# Minibinder variants against a helix-turn-helix transcriptional regulator

The target is a helix-turn-helix transcriptional regulator from Pseudomonadota.

Target sequence: MEDRYAYIIEAAKGLFIRYGVKRTGMNDIAEAASISRQTLYKAFANKDEVLQATIRSLADKVVLDIEAGLGKAEGLGAQLDVIFKHTVIEHYDFLQSSPNAEDIIAGVTASSQEELEAGAQRNTEIIARVLVPYSGSIEKCGLIVSQYADFVQRSATAAKYNAKSRKHLLELLAALRVSALKVTGAS

Starting binder sequence: SVELSKLEKEDLKLAFAMYAKAELKKAREENAGDEDAEEKVKKLKKEIKKLYKKFVKAADLDQ

A model of the two together, with the target as the first chain:
Amino acid sequence: MEDRYAYIIEAAKGLFIRYGVKRTGMNDIAEAASISRQTLYKAFANKDEVLQATIRSLADKVVLDIEAGLGKAEGLGAQLDVIFKHTVIEHYDFLQSSPNAEDIIAGVTASSQEELEAGAQRNTEIIARVLVPYSGSIEKCGLIVSQYADFVQRSATAAKYNAKSRKHLLELLAALRVSALKVTGAS
Amino acid sequence: SVELSKLEKEDLKLAFAMYAKAELKKAREENAGDEDAEEKVKKLKKEIKKLYKKFVKAADLDQ
């Protein structure tokens, strides 16, 4: 999907964060984006379509931020730091800073939930990619790269939702990081 | 450090427990009403247990 309507999505995201999805209407979005209702409805049939696009835009930004950070990261530890920063820590901080973030994260339709699941799968694939150079070491442990990447992604996600504090989250992620260095033999 | 601290080992075990509980809960919900739901969940539990043993060995965790 092209981002030619990015200004609408950015306006809607701001409103969803400040007021929640339930309290935000199409008129509010049009006003915040400085466009007519007619222009908005030409781009999006309803609020649920705007929400789906917002979720997709947030997921796309995460991927872009990870790719940019991976381009500068040296070694598996640094690569995992980049991945955990953008997929876990920033999401945790977002959830803690906004009482309305749950509306965006939880999704309100089956289509919104599908977008969130697609994002999780992309994160697993990025983790698998940084693990591929270590496939020999991983296989000596009786593990498959995709299986191990899935474990890392799901464990980091579980830590995001179940940590008792930000400090506890960072400790859980550090343990995952150290365990990955041991499993791979990376320094 | 190169070695996992005692606290890091405990945190890793907790992370795996969180992972396992989430996976089993999702499997029970997705297979609710299916004729073979119990067998599917039991098979997944066995696979998760095997994965745990591999991680314990690979990460050099206690027991």

All structures are predicted, and every change in binding is computed from them rather than measured.

## Trial 1

The starting binder receives Leu14→Tyr in helix 1 and Asp60→Asn in the C-terminal loop. Leu14 rests on target Leu172, and Asp60 on target Lys182. The variant performs about as well in silico, so the start remains the current lead. Tyr14 keeps Leu172, reaches target His168 and hydrogen-bonds to the backbone of target Asn162, while Asn60 only grazes Lys182. Gain and loss may cancel.

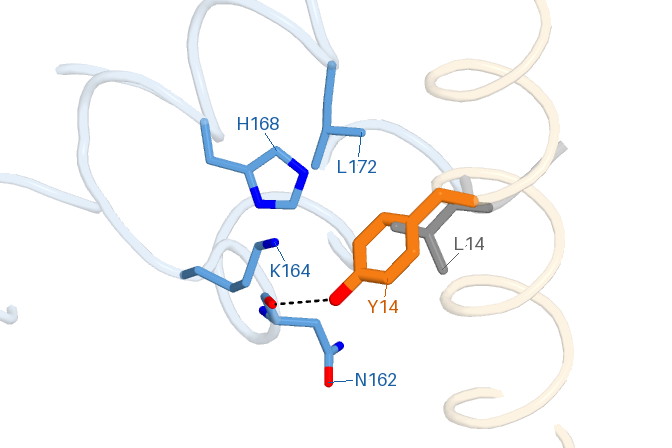
Binder Leu14→Tyr with target Asn162, Lys164, His168 and Leu172, showing the old side chain in gray, the new in orange and target residues in blue. Dashes in these pictures mark polar contacts in a single prediction; a bond that most other predictions lack is treated as absent in the text.

## Trial 2

Leu12→Phe and Tyr19→Gly in helix 1 accompany Ala59→Ser in helix 2. On the target, Leu12 contacts Ala175, Leu176 and Ser179, Tyr19 contacts Phe151 and Arg154, and Ala59 skims Ser179, Lys182 and Val183. The combination underperforms in silico. No reliable binding pose emerges. Glycine removes an aromatic contact and tends to destabilize helices, a plausible but unisolated cause.

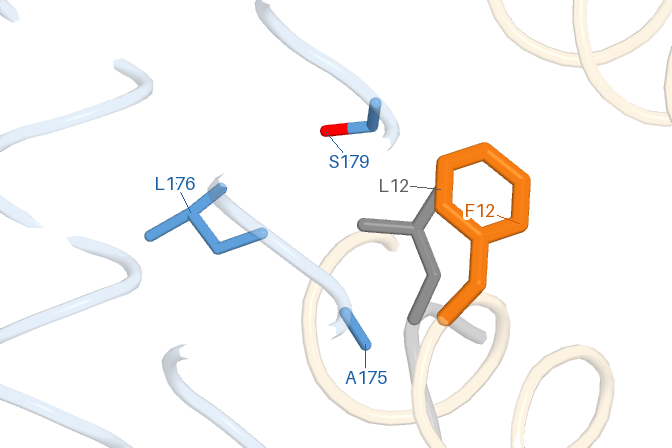
Binder Leu12→Phe with target Ala175, Leu176 and Ser179.

## Trial 3

Leu12→Phe, facing target Ala175, Leu176 and Ser179, is now paired with Glu23→Tyr in helix 1. Glu23 forms a salt bridge with target Arg154. This pair underperforms the current lead in silico. Its placement on the target is uncertain. Losing the charge pair may be responsible, although the mutations are not separated here.

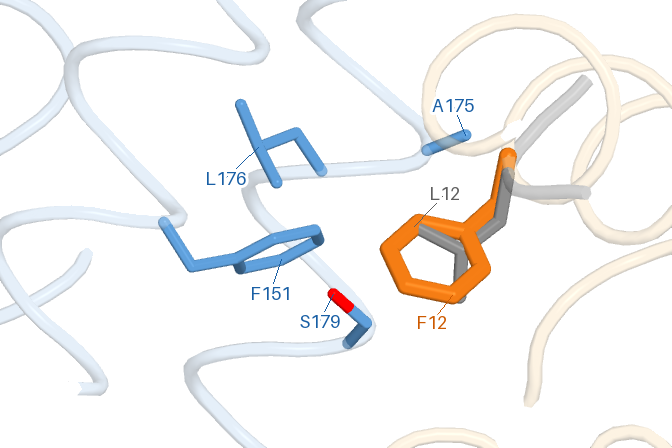
Binder Leu12→Phe with target Phe151, Ala175, Leu176 and Ser179.

## Trial 4

Ala58→Leu enlarges a helix 2 residue that sits against target Cys141 and Val183. In silico, the mutation underperforms. The complex cannot be modelled confidently, which suggests that this spot has room for a methyl group but little more.

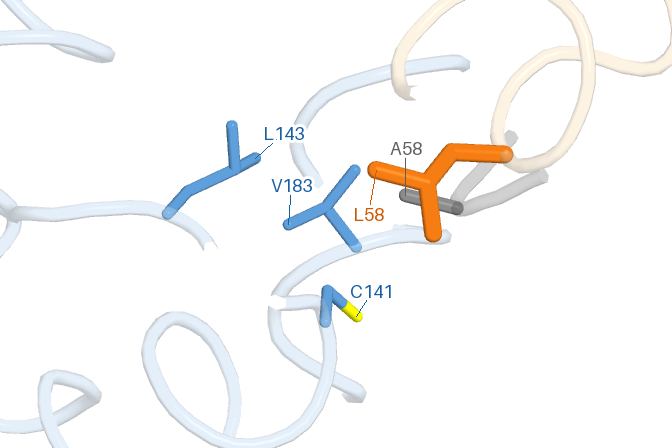
Binder Ala58→Leu with target Cys141, Leu143 and Val183.

## Trial 5

Helix 1 takes Leu7→Lys and Leu14→Ala. Leu7 has no consistent partner, whereas Leu14 lies on target Leu172. The variant outperforms by a wide margin in silico and becomes the current lead. Lys7 forms a salt bridge with target Glu171, and Ala14 only brushes Leu172. Binder Leu4 also gains target Ser179, and binder Glu8 gains target Val178. The new charge pair plausibly anchors this end of the helix, though the smaller residue 14 may contribute.

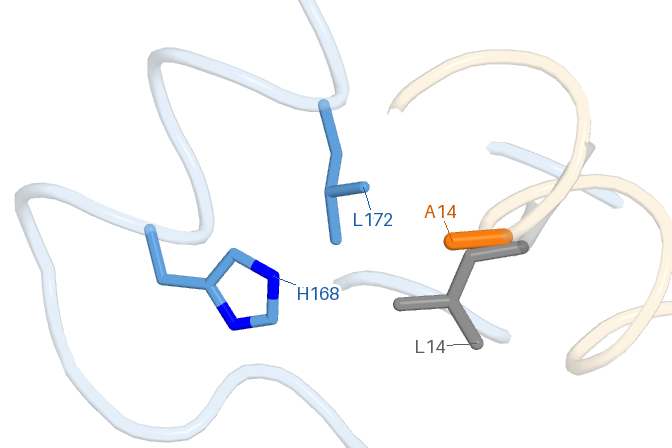
Binder Leu14→Ala with target His168 and Leu172.

## Trial 6

Val2→Ile in the N-terminal loop joins Ala14→Thr and Ala59→Leu. Val2 contacts target Leu181 and Lys182; Ala14 lightly meets target Leu172, and Ala59 skims target Ser179, Lys182 and Val183. Together they outperform the current lead in silico, and all are carried forward. Thr14 and Leu59 turn those glancing contacts into packing, and Ile2 adds a backbone hydrogen bond to Lys182. Fuller packing probably outweighs losses elsewhere, including the salt bridge from binder Glu3 to Lys182.

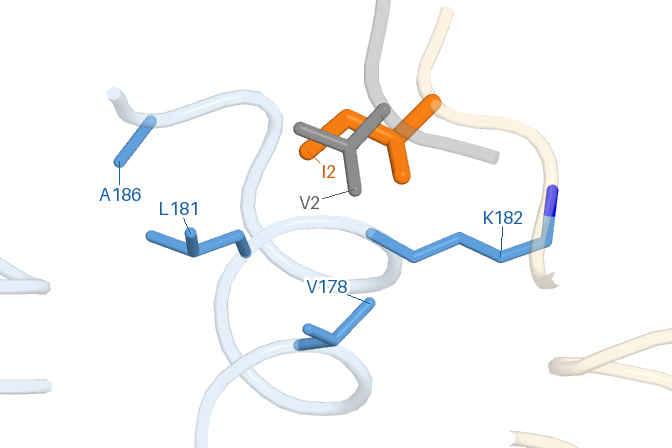
Binder Val2→Ile with target Val178, Leu181, Lys182 and Ala186.

## Trial 7

Thr14→Leu and Met18→Asp alter neighboring turns of helix 1. Both original residues touch target Leu172, and Met18 also reaches target Ala159 and Asn162. The pair underperforms in silico. Leu14 finds no stable partner and Asp18 scarcely reaches Asn162. Lost packing around Leu172 may explain the result, despite a new hydrogen bond from binder Tyr19 to target Asp150, but neither mutation can be blamed alone.

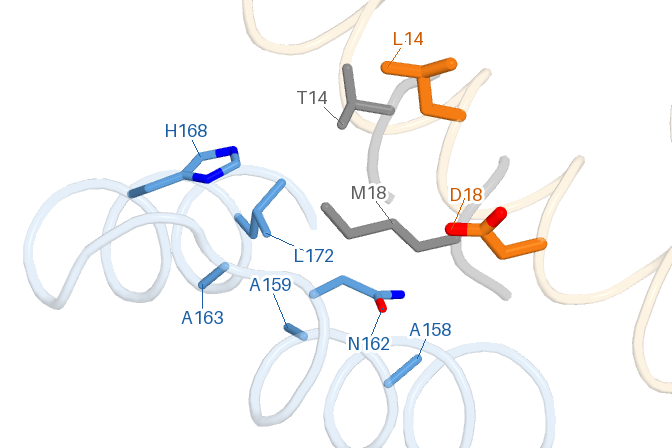
Binder Met18→Asp and Thr14→Leu with target Ala159, Asn162, His168 and Leu172.

## Trial 8

Asp11→Asn neutralizes a helix 1 residue that touches target Leu172 and lies near the like charge of target Glu171. The variant ties with the current lead in silico and is not retained. Asn11 keeps the Leu172 contact, so the repulsion it removes seems to cost little.

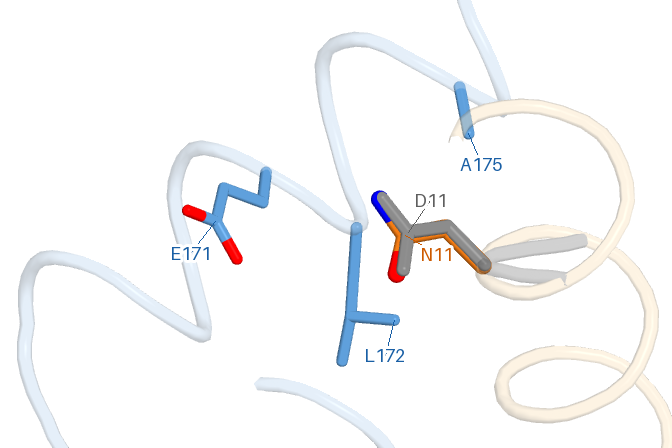
Binder Asp11→Asn with target Glu171, Leu172 and Ala175.

## Trial 9

This trial combines Glu8→Phe and Phe16→Tyr in helix 1 with Ala58→Ile. On the target, Glu8 meets Val178, Phe16 meets Phe151, and Ala58 lightly borders Cys141, Leu143, Lys182 and Val183. The variant underperforms severely in silico. No dependable pose is available. Crowding at position 58 would agree with trial 4, though the other mutations may add to the damage.

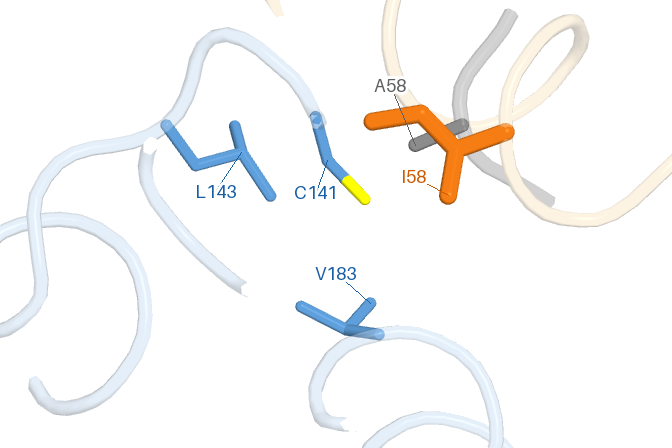
Binder Ala58→Ile with target Cys141, Leu143 and Val183.

## Trial 10

Helix 1 receives Asp11→Asn, Met18→Gln and Ala22→Val. Asp11 adjoins target Glu171 and Leu172, Met18 contacts target Ala159, Asn162 and Leu172, and Ala22 grazes target Ala158. In silico, this set underperforms the current lead. Asn11 retains Leu172, but Gln18 only skims Ala158 and Asn162, Val22 just reaches target Arg154, and binder Thr14 loses Leu172. Since Asn11 alone is neutral, the cost probably involves Gln18, Val22 or both.

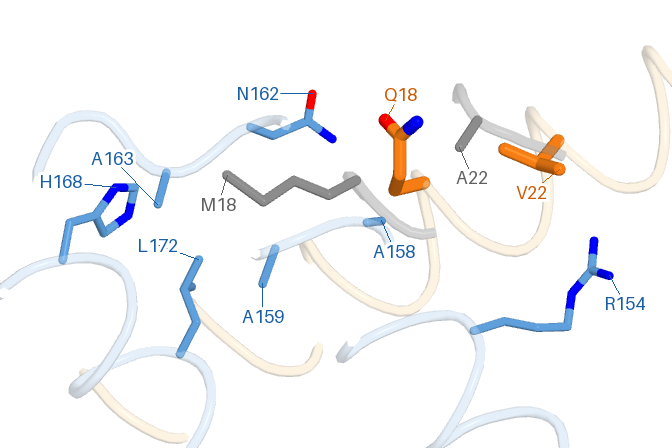
Binder Met18→Gln and Ala22→Val with target Arg154, Ala158, Asn162 and Leu172.

## Trial 11

Tyr19→Glu is paired with Lys54→Tyr in helix 2. Tyr19 lies against target Phe151, Arg154 and Ser155, and Lys54 against target Leu143. The result greatly underperforms in silico. Its binding geometry is unresolved. Glutamate is likely a poor substitute for a ring beside Phe151, even with an arginine nearby, but Tyr54 may share responsibility.

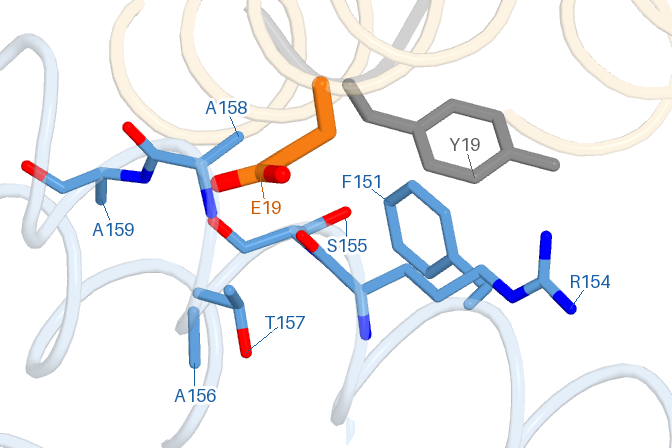
Binder Tyr19→Glu, overlaid on the earlier design's pose, with target Phe151, Arg154, Ser155 and Ala158.

## Trial 12

Lys7→Asn changes the salt-bridge partner of target Glu171, and Tyr19→Trp changes the ring on target Phe151, Arg154 and Ser155. The double mutant underperforms in silico. Asn7 makes no lasting contact, Trp19 keeps Arg154 and Ser155 but leaves Phe151, and binder Lys54 loses target Leu143. Either the missing charge pair or the altered ring packing could account for this.

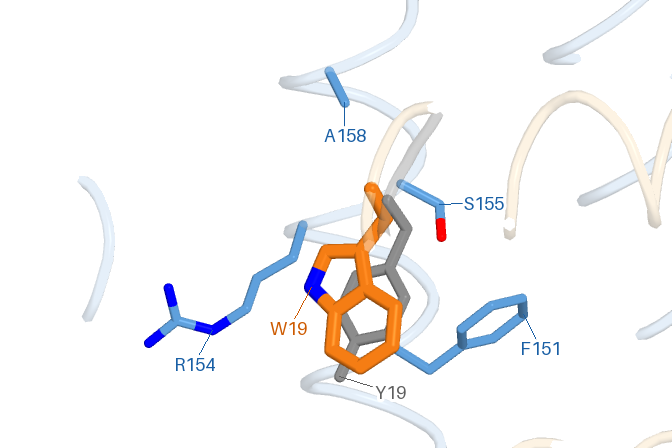
Binder Tyr19→Trp with target Phe151, Arg154, Ser155 and Ala158.

## Trial 13

Leu12→Phe is tested alone, at the position facing target Ala175, Leu176 and Ser179. It outperforms in silico and is adopted into the current lead. Phe12 trades Ala175 for target Phe151, suggesting that the larger ring usefully spans the gap between two target helices. Among other shifts, binder Glu3 regains its salt bridge with target Lys182, and binder Ala15 meets Leu176. The setbacks in trials 2 and 3 therefore probably reflect the accompanying mutations, although the background sequence also differs.

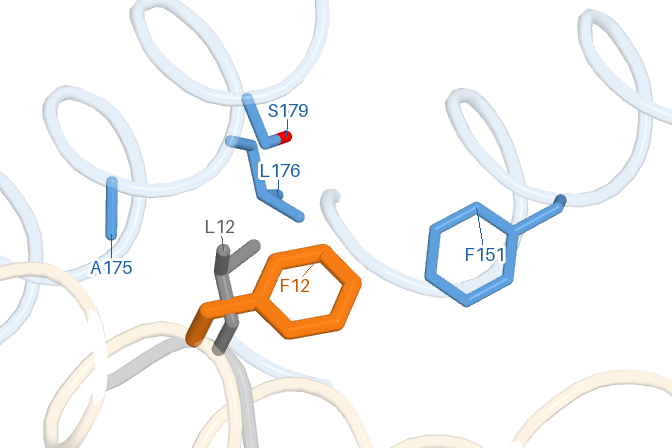
Binder Leu12→Phe with target Phe151, Ala175, Leu176 and Ser179.

## Trial 14

Leu24→Tyr in helix 1 accompanies Phe55→Leu in helix 2. Leu24 has no regular target partner, while Phe55 contacts target Leu143, Tyr148 and Phe151. Performance in silico is essentially unchanged, and neither mutation is kept. Tyr24 remains unengaged and Leu55 holds only Phe151, which may be the contact that matters most at this position.

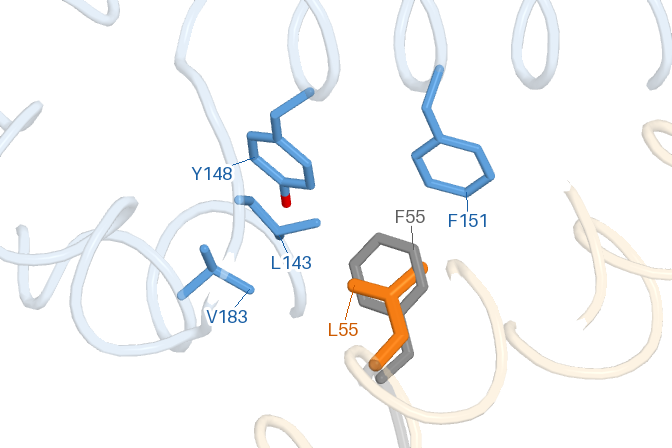
Binder Phe55→Leu with target Leu143, Tyr148, Phe151 and Val183.

## Trial 15

Ala15→Arg and Leu59→Phe enlarge a residue on each helix. Ala15 rests on target Leu176, and Leu59 on target Ser179 and Lys182. The variant underperforms the current lead in silico. Arg15 adds hydrogen bonds to target Ser155 and Ser179, and Phe59 exchanges Lys182 for target Val183. Contacts in the binder's N-terminal loop rearrange, with Ile2 losing target Leu181 and Glu3 its salt bridge. These losses, or the cost of burying a charge, may outweigh the new bonds.

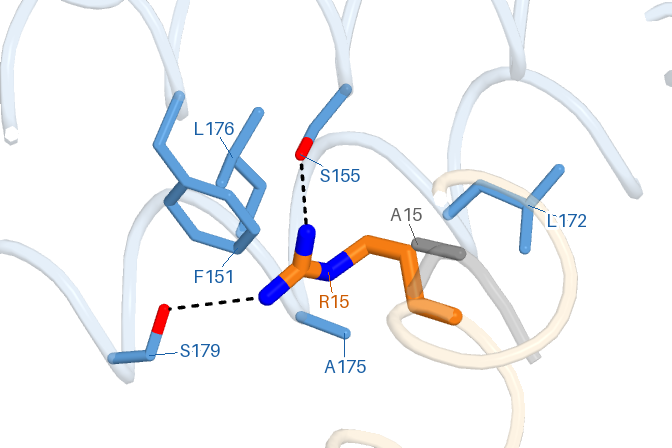
Binder Ala15→Arg with target Phe151, Ser155, Leu176 and Ser179.

## Trial 16

Met18→Asp alone replaces a side chain lying on target Asn162 and Leu172. The variant is on a par with the current lead in silico, and Met18 stays. Asp18 contacts only Asn162. Methionine's contact with Leu172 thus appears dispensable here, which points toward Thr14→Leu, or the combination, as the difficulty in trial 7.

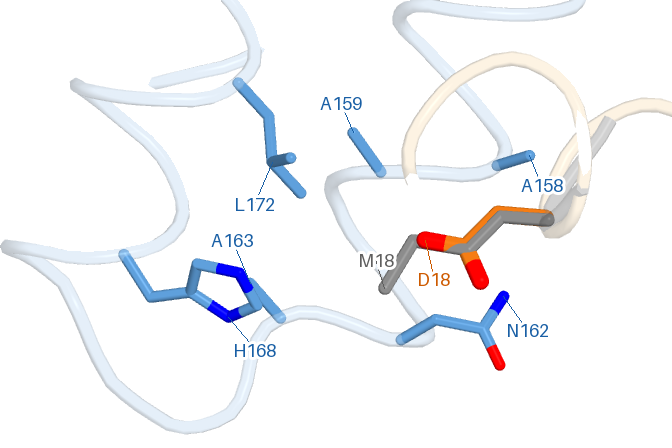
Binder Met18→Asp with target Ala158, Ala159, Asn162 and Leu172.

## Trial 17

Asp11→Asn is applied with Phe12 in place, where Asp11 still lies near target Glu171. It makes no appreciable difference in silico and is not carried forward. Asn11 only brushes target Glu171, Leu172 and Ala175, and binder Lys54 loses target Leu143. Relieving the like-charge pairing again brings no evident benefit.

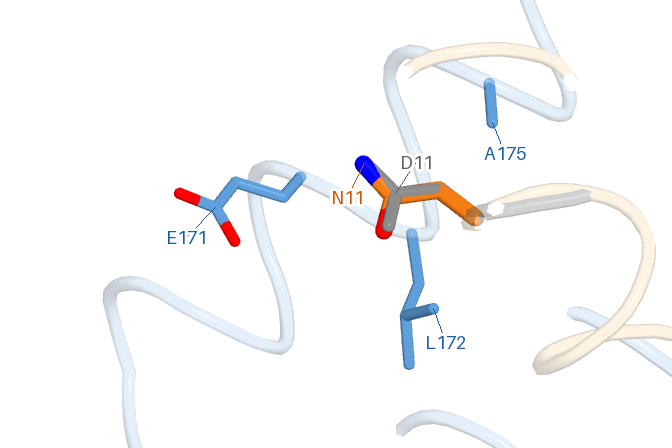
Binder Asp11→Asn with target Glu171, Leu172 and Ala175.

## Final design and target preferences

The best design is that of trial 13, which far outperforms the start in silico. It carries Val2→Ile, Leu7→Lys, Leu12→Phe, Leu14→Thr and Ala59→Leu.

Final binder sequence: SIELSKKEKEDFKTAFAMYAKAELKKAREENAGDEDAEEKVKKLKKEIKKLYKKFVKALDLDQ

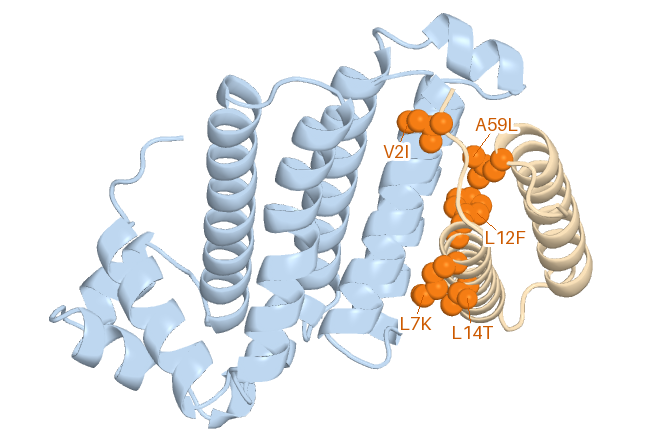
The final complex, with the target pale blue, the binder pale orange and side chains that differ from the start as orange spheres.

The predictions favor a hydrophobic center around target Phe151 and Leu176, supplied by binder Phe12, Ala15, Phe16, Tyr19 and a nonpolar residue at 55. Salt bridges flank it, from binder Lys7 to target Glu171 and from binder Glu23 to target Arg154. Binder Ile2, Glu3, Leu4 and Leu59 gather around target Lys182, while a modest side chain such as Thr14 suits target Leu172. Of the retained mutations, only Phe12 shows its predicted benefit in isolation.

The predictions disfavor bulk at binder position 58. Variants that replace Tyr19, remove either flanking salt bridge or put arginine at 15 also fare worse, though always alongside other mutations. Asn11, Asp18 and the pairing of Tyr24 with Leu55 are tolerated without improving predicted binding.